The target was a DUF985 domain-containing protein.

Target sequence: MKILLLFLVGALLLRAAPPTPADPRARELISTLQLDYLPGESGYFGLLGRSAQTVEQAGRQLAAQSRIHYLLTAEAPVNYLHWLASDDTHILLEGGPVDYFIFHPGGTVDRVTLGPDVAAGQQRVVAIPGGCWKALRLHPGAGYVLLVNVLSPEWTPDRVKIGAGEEFLQQYTDRAPWATAATLRELIGPNFRP

Starting binder sequence: MTLKELIKKLVKFGINKARFEKALEIVDSLDIDDIEEVKKFLKENPGSPLARALYSARMKAYYAIDDFEEVFGEDNDALELLDELFE

Predicted structure:
């Protein structure tokens, strides 16, 4: 009984996966590509590979890049706010559109849409410089978005930050009409650090 | 800890058990208790199902570090082994 209770508590603390997607293509992609739910940040991911070539970073060798599939669904439409030291390139494979909210270290903010409708100003590739905070939000009415996420250099845990608090709000609130305190809190989501 | 012990605990953490079973079937000649042999395999086969499953587990562990420590304890070697596998 204690072991079973610990299992249940552990699963709840892992930010339980969202409901199975209603979109049949989203279900097919998760199964076929063997994607895993990413706790904290949200969304689904699977490793595609890492470069055999390396670069030196702060006295250690890192793979020159790493690549993952990344998928958002209507049931979990927000990739919650996080910071990456590496340059981050996102490439649309299918679905969307999805908004990117980018927060630069100098205090400026950008919003860009990844999607198939280039004539409407959507982009098929979005690049986020290293040292930025970012979040994604799937458009209402989209069932999913599938993309490739490329980090240069590779992902490592010490070069990622998840979640933010009042200092982030103080720095970025109202830096653009969309960047309201309510919107920024939504993008931070469950990872708000008081 | 051994890789077998790690995998068993990763299933408790929420990693799909069948994913590891399928990955291990494909590489049945690999001695998974020989950590240096596993490290070599992962470097030479970065897109393999085993490499993908272990890397996914490592990312999930760091993204949910408080939850990971709840399952494994703060002073266990699981995260150190995951890091070592991808050196």
């Amino acid at each position: 009984m204690k072991i079973l209770l610990l299992f249940l508590v552990g699963a709840l603390l892992l930010r339980a996966a969202p409901p199975t997607p209603a979109d049949p293509r989203a279900r097919e992609l998760i199964s076929t590509l063997q994607l895993d739910y990413l706790p904290g940040e949200s969304g689904y991911f699977g490793l595609l590979g890492r470069s055999a070539q390396t670069v030196e970073q702060a006295g250690r060798q890192l793979a020159a890049q790493s690549r993952i599939h990344y998928l958002l669904t209507a049931e979990a439409p927000v990739n919650y706010l996080h910071w990456l030291a590496s340059d981050d390139t996102h490439i649309l494979l299918e679905g969307g559109p999805v908004d990117y909210f980018i927060f630069h270290p100098g205090g400026t903010v950008d919003r860009v849409t990844l999607g198939p409708d280039v004539a409407a100003g959507q982009q098929r590739v979005v690049a986020i410089p290293g040292g930025c905070w970012k979040a994604l939000r799937l458009h209402p009415g989209a069932g999913y978005v599938l993309l490739v996420n490329v980090l240069s250099p590779e992902w490592t845990p010490d070069r990622v930050k998840i979640g933010a608090g009042e200092e982030f709000l103080q720095q970025y609130t109202d830096r653009a009409p969309w960047a309201t305190a309510a919107t920024l809190r939504e993008l931070i989501g469950p990872n708000f650090r008081p | 800890m051994t890789l077998k012990e790690l995998i068993k605990k990763l299933v408790k953490f929420g990693i799909n058990k069948a994913r590891f079973e399928k990955a291990l079937e494909i590489v049945d000649s690999l001695d998974i208790d020989d950590i240096e042999e596993v490290k070599k395999f992962l470097k030479e086969n970065p897109g393999s199902p085993l490499a993908r499953a272990l890397y996914s587990a490592r990312m999930k562990a760091y993204y949910a570090i408080d939850d990971f420590e709840e399952v494994f304890g703060e002073d266990n070697d699981a995260l150190e082994l995951l890091d070592e596998l991808f050196e």

All structures and binding effects described here were predicted by computation; none was measured experimentally.

## Step 1: E70I

Binder Glu70, in helix 5, had no persistent contact with the target and was replaced by isoleucine. Predicted affinity was essentially unchanged, and the parent sequence was kept. Ile70 reached target Leu6, but this hydrophobic contact near the target's N-terminus apparently added little.

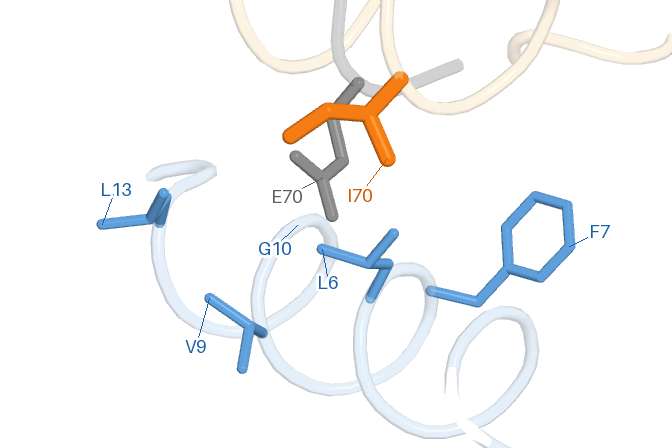
E70I, with the old side chain in gray, the new one in orange, and target residues including Leu6, Val9 and Leu13 in blue. In every panel, a dashed line is a polar contact in that particular model; the text counts only contacts that most of the models share.

## Step 2: S56A

This edit removed the hydroxyl of binder Ser56, a helix 4 residue that hydrogen-bonded to target Asp36 and lay against target Phe45. Computed binding held level, so the edit was not adopted. Ala56 kept the Phe45 contact without the hydrogen bond, while binder Arg19 bonded to target Gln34 and binder Arg58 met target Pro157. The hydroxyl was either dispensable or compensated by these gains.

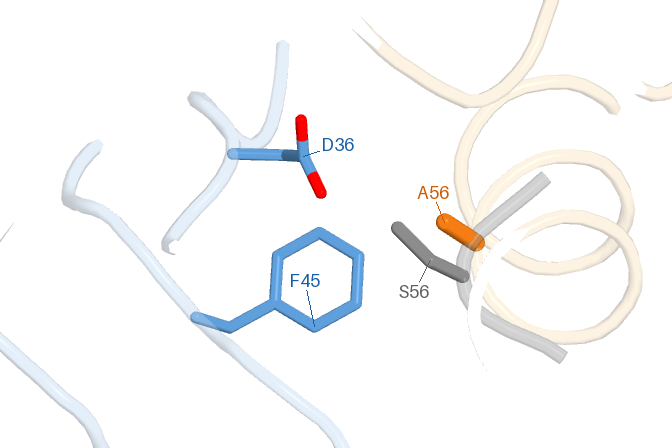
S56A beside target Asp36 and Phe45.

## Step 3: A64Y

Tyrosine replaced binder Ala64, a loop residue resting on target Pro39. The calculation disfavored the edit, and it was dropped. Tyr64 touched target Leu14 as well as Pro39, but neighboring binder Tyr63 lost contact with target Trp155. The large ring may have disturbed the packing at the end of helix 4.

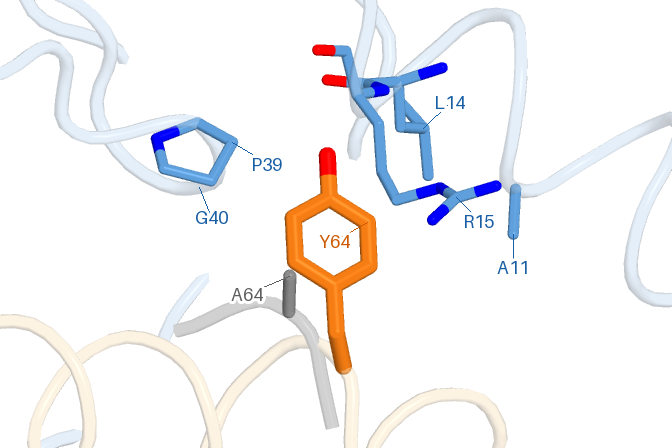
A64Y with target Leu14, Arg15 and Pro39.

## Step 4: E70L

Binder Glu70, which lacked a stable target partner, was changed to leucine. The variant was comparable by the score and was not retained. Leu70 contacted target Val9. As with isoleucine, a nonpolar contact from this position seemed to bring no net benefit.

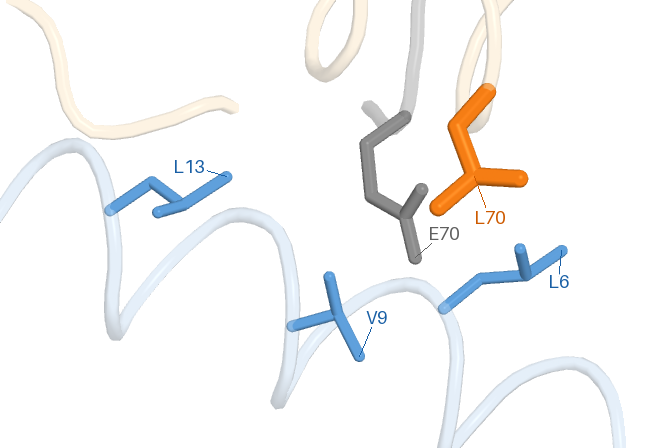
E70L near target Leu6, Val9 and Leu13.

## Step 5: R58G/Y63K

Two edits were made in binder helix 4. Arg58 only grazed target Trp155 and Pro157, whereas Tyr63 sat among target Leu38, Glu41, Trp155 and Ile162 and hydrogen-bonded to Glu41. Predicted affinity fell sharply, and the parent sequence stood. The variant could not be placed reliably on the target, leaving its contacts unknown. Glycine may have destabilized the helix while lysine removed a well-packed ring, but the two effects were not separated.

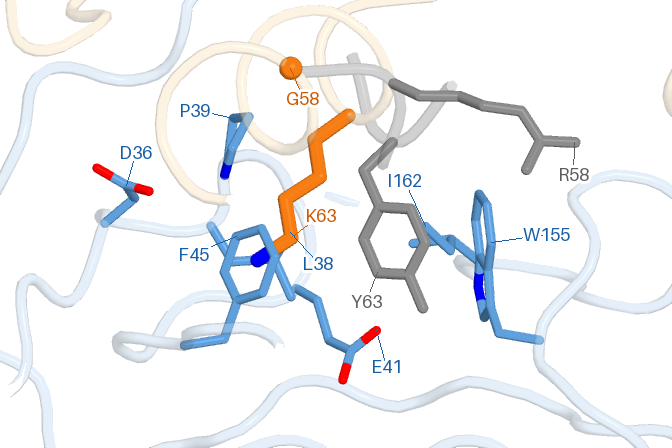
R58G/Y63K, superposed on the parent's pose, with target Leu38, Glu41, Trp155 and Ile162.

## Step 6: Y62T/Y63K

Two adjacent binder tyrosines were replaced: Tyr62, which lay against target Trp155 and Pro157, and Tyr63, which engaged target Leu38, Glu41, Trp155 and Ile162. Computed binding went down, and the pair was discarded. Thr62 and Lys63 touched the same residues as their predecessors, with Lys63 forming a salt bridge to Glu41. The rings probably covered this largely nonpolar surface more fully, a loss that the charge pair did not offset. Neither edit was tested alone.

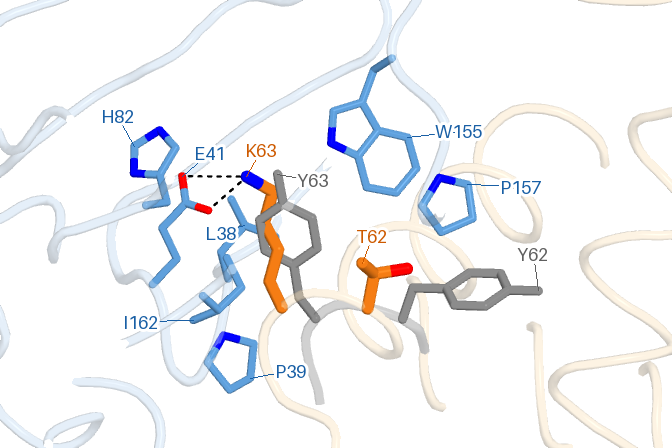
Y62T/Y63K with target Leu38, Glu41, Trp155, Pro157 and Ile162.

## Step 7: Y55L/S56L

In binder helix 4, leucines replaced Tyr55, which contacted target Leu47, and Ser56, which contacted target Asp36 and Phe45. The variant was inferior by the score and was set aside. Leu55 still met Leu47, and Leu56 pressed against Asp36 and Phe45 without the hydrogen bond. Because alanine had been tolerated at position 56, the lost bond alone was an unlikely cause. Nonpolar bulk beside a carboxylate, or loss of the Tyr55 ring, was more plausible.

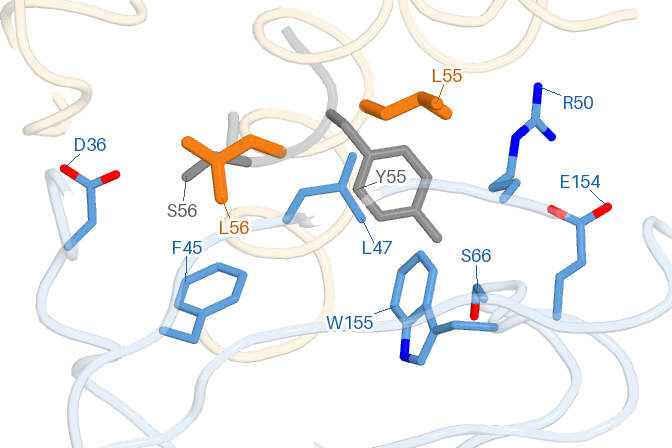
Y55L/S56L facing target Asp36, Phe45 and Leu47.

## Step 8: F13M

Binder Phe13, in helix 1, leaned on target Leu14 and was exchanged for methionine. The edit was computed to be unfavorable and was not kept. Met13 made no lasting target contact, although binder Tyr55 gained one with target Phe45. The flexible side chain may have fitted this site poorly, but the contacts alone did not establish a cause.

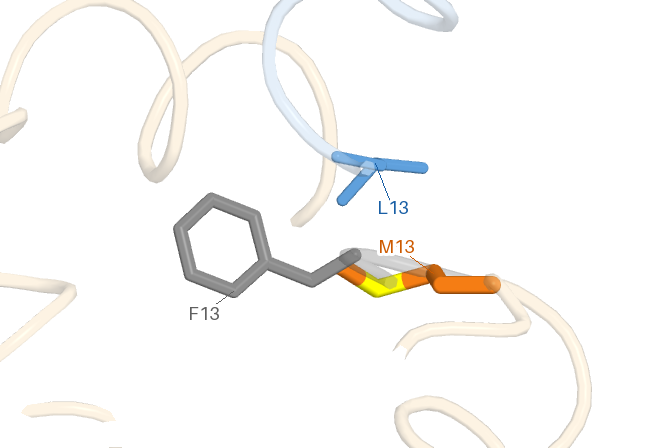
F13M near target Leu13, with the parent binder superposed on the variant's pose.

## Step 9: F13G

Glycine at binder position 13 removed the entire side chain that had touched target Leu14. Predicted affinity stayed about the same, and the parent sequence was retained. Gly13 only brushed target Leu12, Leu13 and Leu14, while binder Arg19 and Arg58 gained packing against target Asp36 and Pro157, respectively. The phenyl ring thus appeared dispensable, so its loss alone could not explain the methionine result.

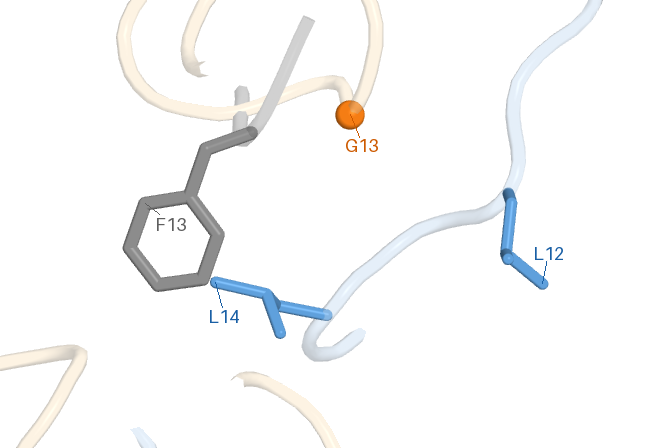
F13G near target Leu12 and Leu14.

## Step 10: P46S

Serine replaced binder Pro46, a loop residue in marginal contact with target Leu47. Computed binding went up, and the variant became the parent sequence. Ser46 settled against target Gly49 and Arg50 and hydrogen-bonded to the Arg50 backbone; binder Arg58 also engaged target Pro157. Unlike proline, serine can donate hydrogen bonds and leaves the backbone freer, which probably let the loop fasten onto this target strand.

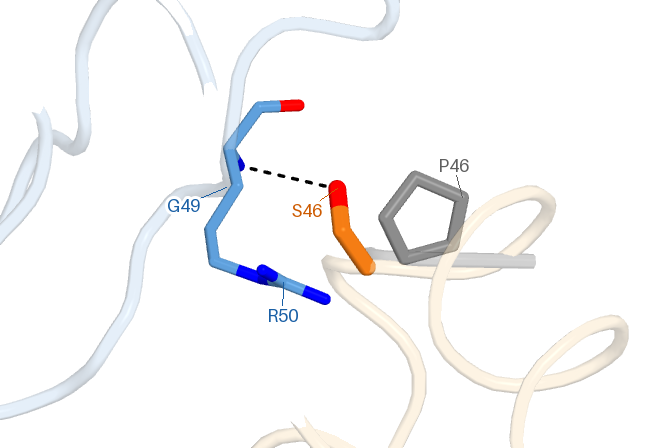
P46S beside target Gly49 and Arg50.

## Step 11: R19H/R52K

Two binder arginines were edited. In the new parent sequence, Arg19 of helix 2 formed a salt bridge with target Asp36, touched target Gln34 and bonded to its backbone. Arg52 of helix 4 lay on target Gly46 and Leu47 and hydrogen-bonded to the backbones of target Leu33, Gln34 and Leu47. The calculation showed no clear preference, and neither edit was carried forward.

His19 lost the salt bridge but touched target Ser31 and Gln34, bonding to the Ser31 backbone. Lys52 contacted Gln34 and Leu47 and kept the Leu47 backbone bond. Binder Tyr63 lost a hydrogen bond to target Trp155, while the backbone of binder Asn16 gained one to Asp36. The rearranged polar contacts may have roughly balanced.

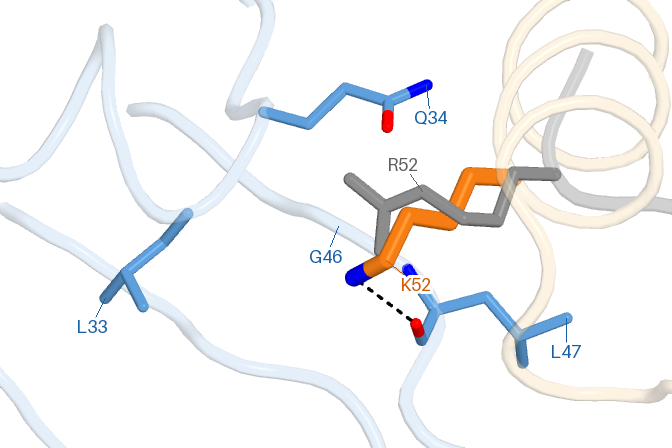
The R52K edit with target Leu33, Gln34, Gly46 and Leu47.

## Step 12: M59W

Binder Met59, in helix 4, nestled among target Leu38, Phe45 and Trp155 and was changed to tryptophan. The edit was strongly disfavored by the calculation and was rejected. Trp59 touched the same residues, but binder Ser56 lost contact with Phe45 and binder Tyr63 lost its hydrogen bond to Trp155. New contacts from binder Ile15, Arg19 and Tyr55 did not compensate. The rigid indole was probably too large for a site that flexible methionine could fill without displacing its neighbors.

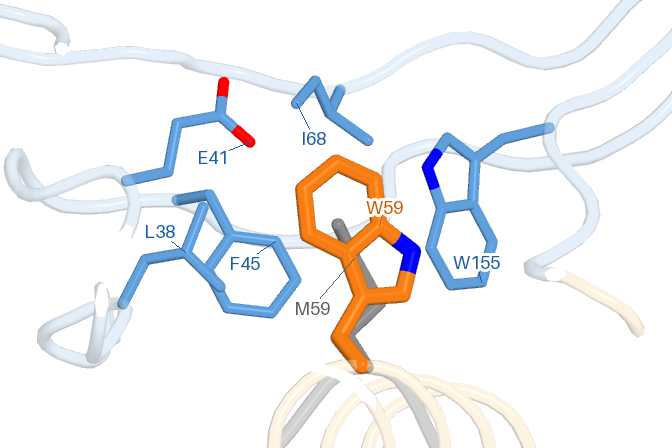
M59W among target Leu38, Phe45, Ile68 and Trp155.

## Step 13: R19K/K60I

Lysine replaced binder Arg19, the partner of target Gln34 and Asp36, and isoleucine replaced binder Lys60, which touched target Pro39 from helix 4. Predicted affinity rose, and both edits entered the parent sequence. Lys19 preserved the Gln34 contacts and the Asp36 salt bridge, and Ile60 reached target Phe45 as well as Pro39. Binder Ser56 regained a hydrogen bond to Asp36, whereas binder Tyr63 lost its contacts with target Trp155. A branched hydrophobic residue plausibly suited the Pro39 and Phe45 surface better than lysine, although the gain could not be assigned to either edit.

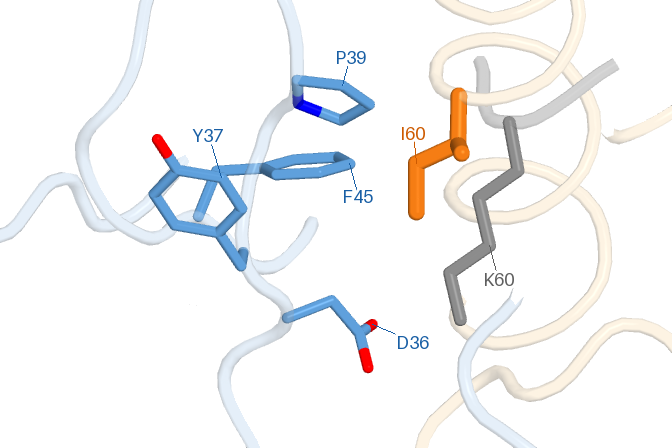
The K60I edit with target Asp36, Tyr37, Pro39 and Phe45.

## Step 14: R52K

Binder Arg52, which now rested on target Leu47 and bonded to the backbones of target Leu33 and Leu47, was changed to lysine on its own. Computed binding scarcely moved, so arginine remained. Lys52 kept both Leu47 interactions and lost the Leu33 bond, suggesting that the latter contributed little.

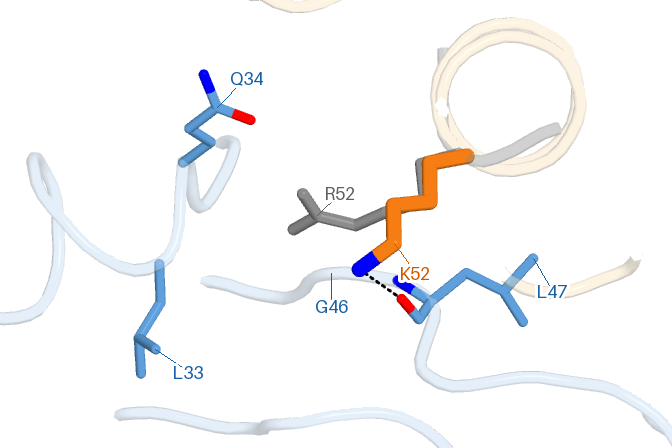
R52K beside target Leu33, Gln34, Gly46 and Leu47.

## Step 15: F20L

Leucine replaced binder Phe20, a helix 2 residue without sustained target contact. The variant was superior by the score and became the parent sequence. Leu20 likewise made no steady contact, but binder Ile15 gained packing against target Asp36 and binder Lys19 lost packing against target Gln34. Direct contacts did not explain the result; the smaller side chain may have altered the binder's internal packing and repositioned the nearby loop.

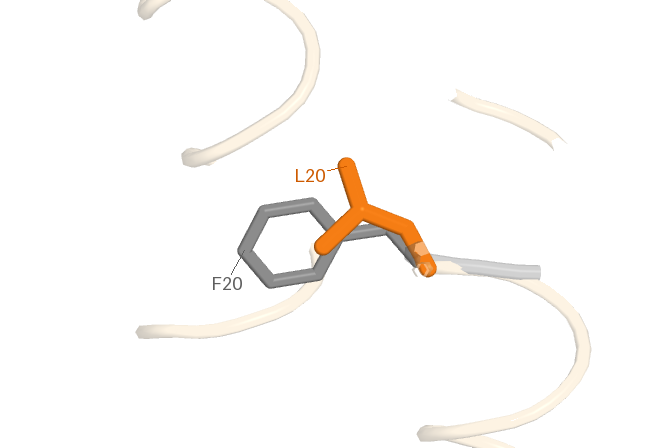
F20L, with no target residue near enough to be shown.

## Step 16: S56Y

Binder Ser56, hydrogen-bonded to target Asp36 and adjoining target Phe45, was enlarged to tyrosine. Predicted affinity fell, and serine was kept. Tyr56 lay against both residues and traded the Asp36 bond for one to the backbone of target Tyr37. Binder Arg52, Tyr55 and Tyr63 gained contacts, but binder Ile60 lost Phe45 and Tyr63 lost target Pro39. Crowding was the likely cause, consistent with the neutral alanine edit and the disfavored pair containing S56L.

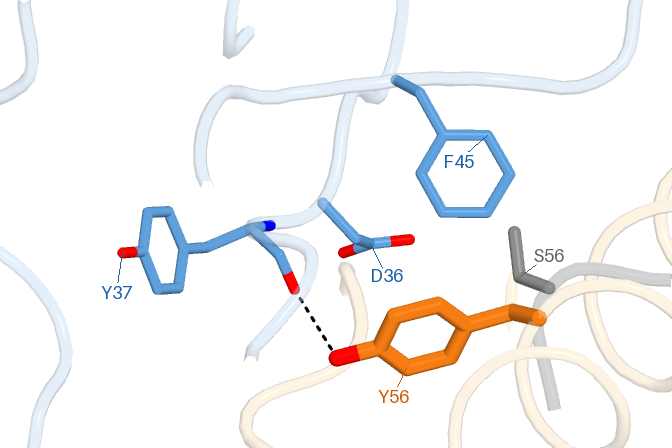
S56Y with target Asp36, Tyr37 and Phe45.

## Best design and target preferences

The best design carried R19K/F20L/P46S/K60I. It was far superior to the starting binder by the score, and its interface was predicted with confidence.

Final binder sequence: MTLKELIKKLVKFGINKAKLEKALEIVDSLDIDDIEEVKKFLKENSGSPLARALYSARMIAYYAIDDFEEVFGEDNDALELLDELFE

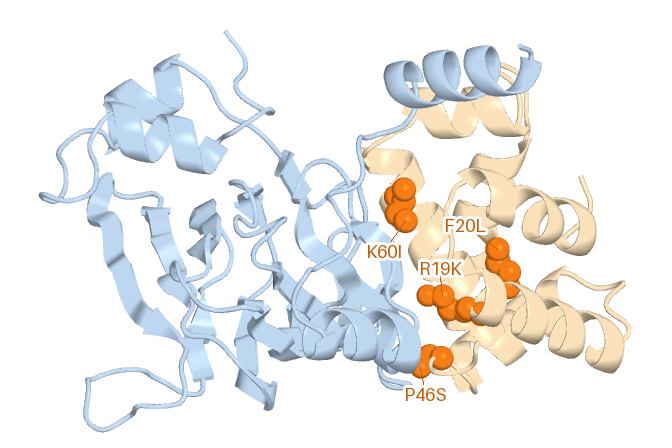
The whole final complex, with the target in pale blue, the binder in pale orange and the side chains of R19K/F20L/P46S/K60I as orange spheres.

The predictions favored a closely fitted, largely hydrophobic face on binder helix 4. Tyr55, Met59 and Ile60 covered target Leu38, Pro39, Phe45, Leu47 and Trp155, with a flexible side chain preferred at position 59 and a branched nonpolar one retained at 60. The aromatic pair at 62 and 63 extended this face to target Pro157, Glu41 and Ile162, and small residues suited binder positions 56 and 64.

Around that core, the calculations favored polar anchors: a hydrogen-bonding serine at binder position 46 for the target Arg50 backbone, lysine at 19 for target Gln34 and Asp36, though alternatives were tolerated, and arginine or lysine at 52 for the target Leu47 backbone. Away from the contact surface, leucine was preferred to phenylalanine at binder position 20, while hydrophobic residues at 70 brought nothing. The predictions argued against bulky binder residues at 56, 59 and 64, methionine at 13, and the combinations that replaced Tyr63 with lysine.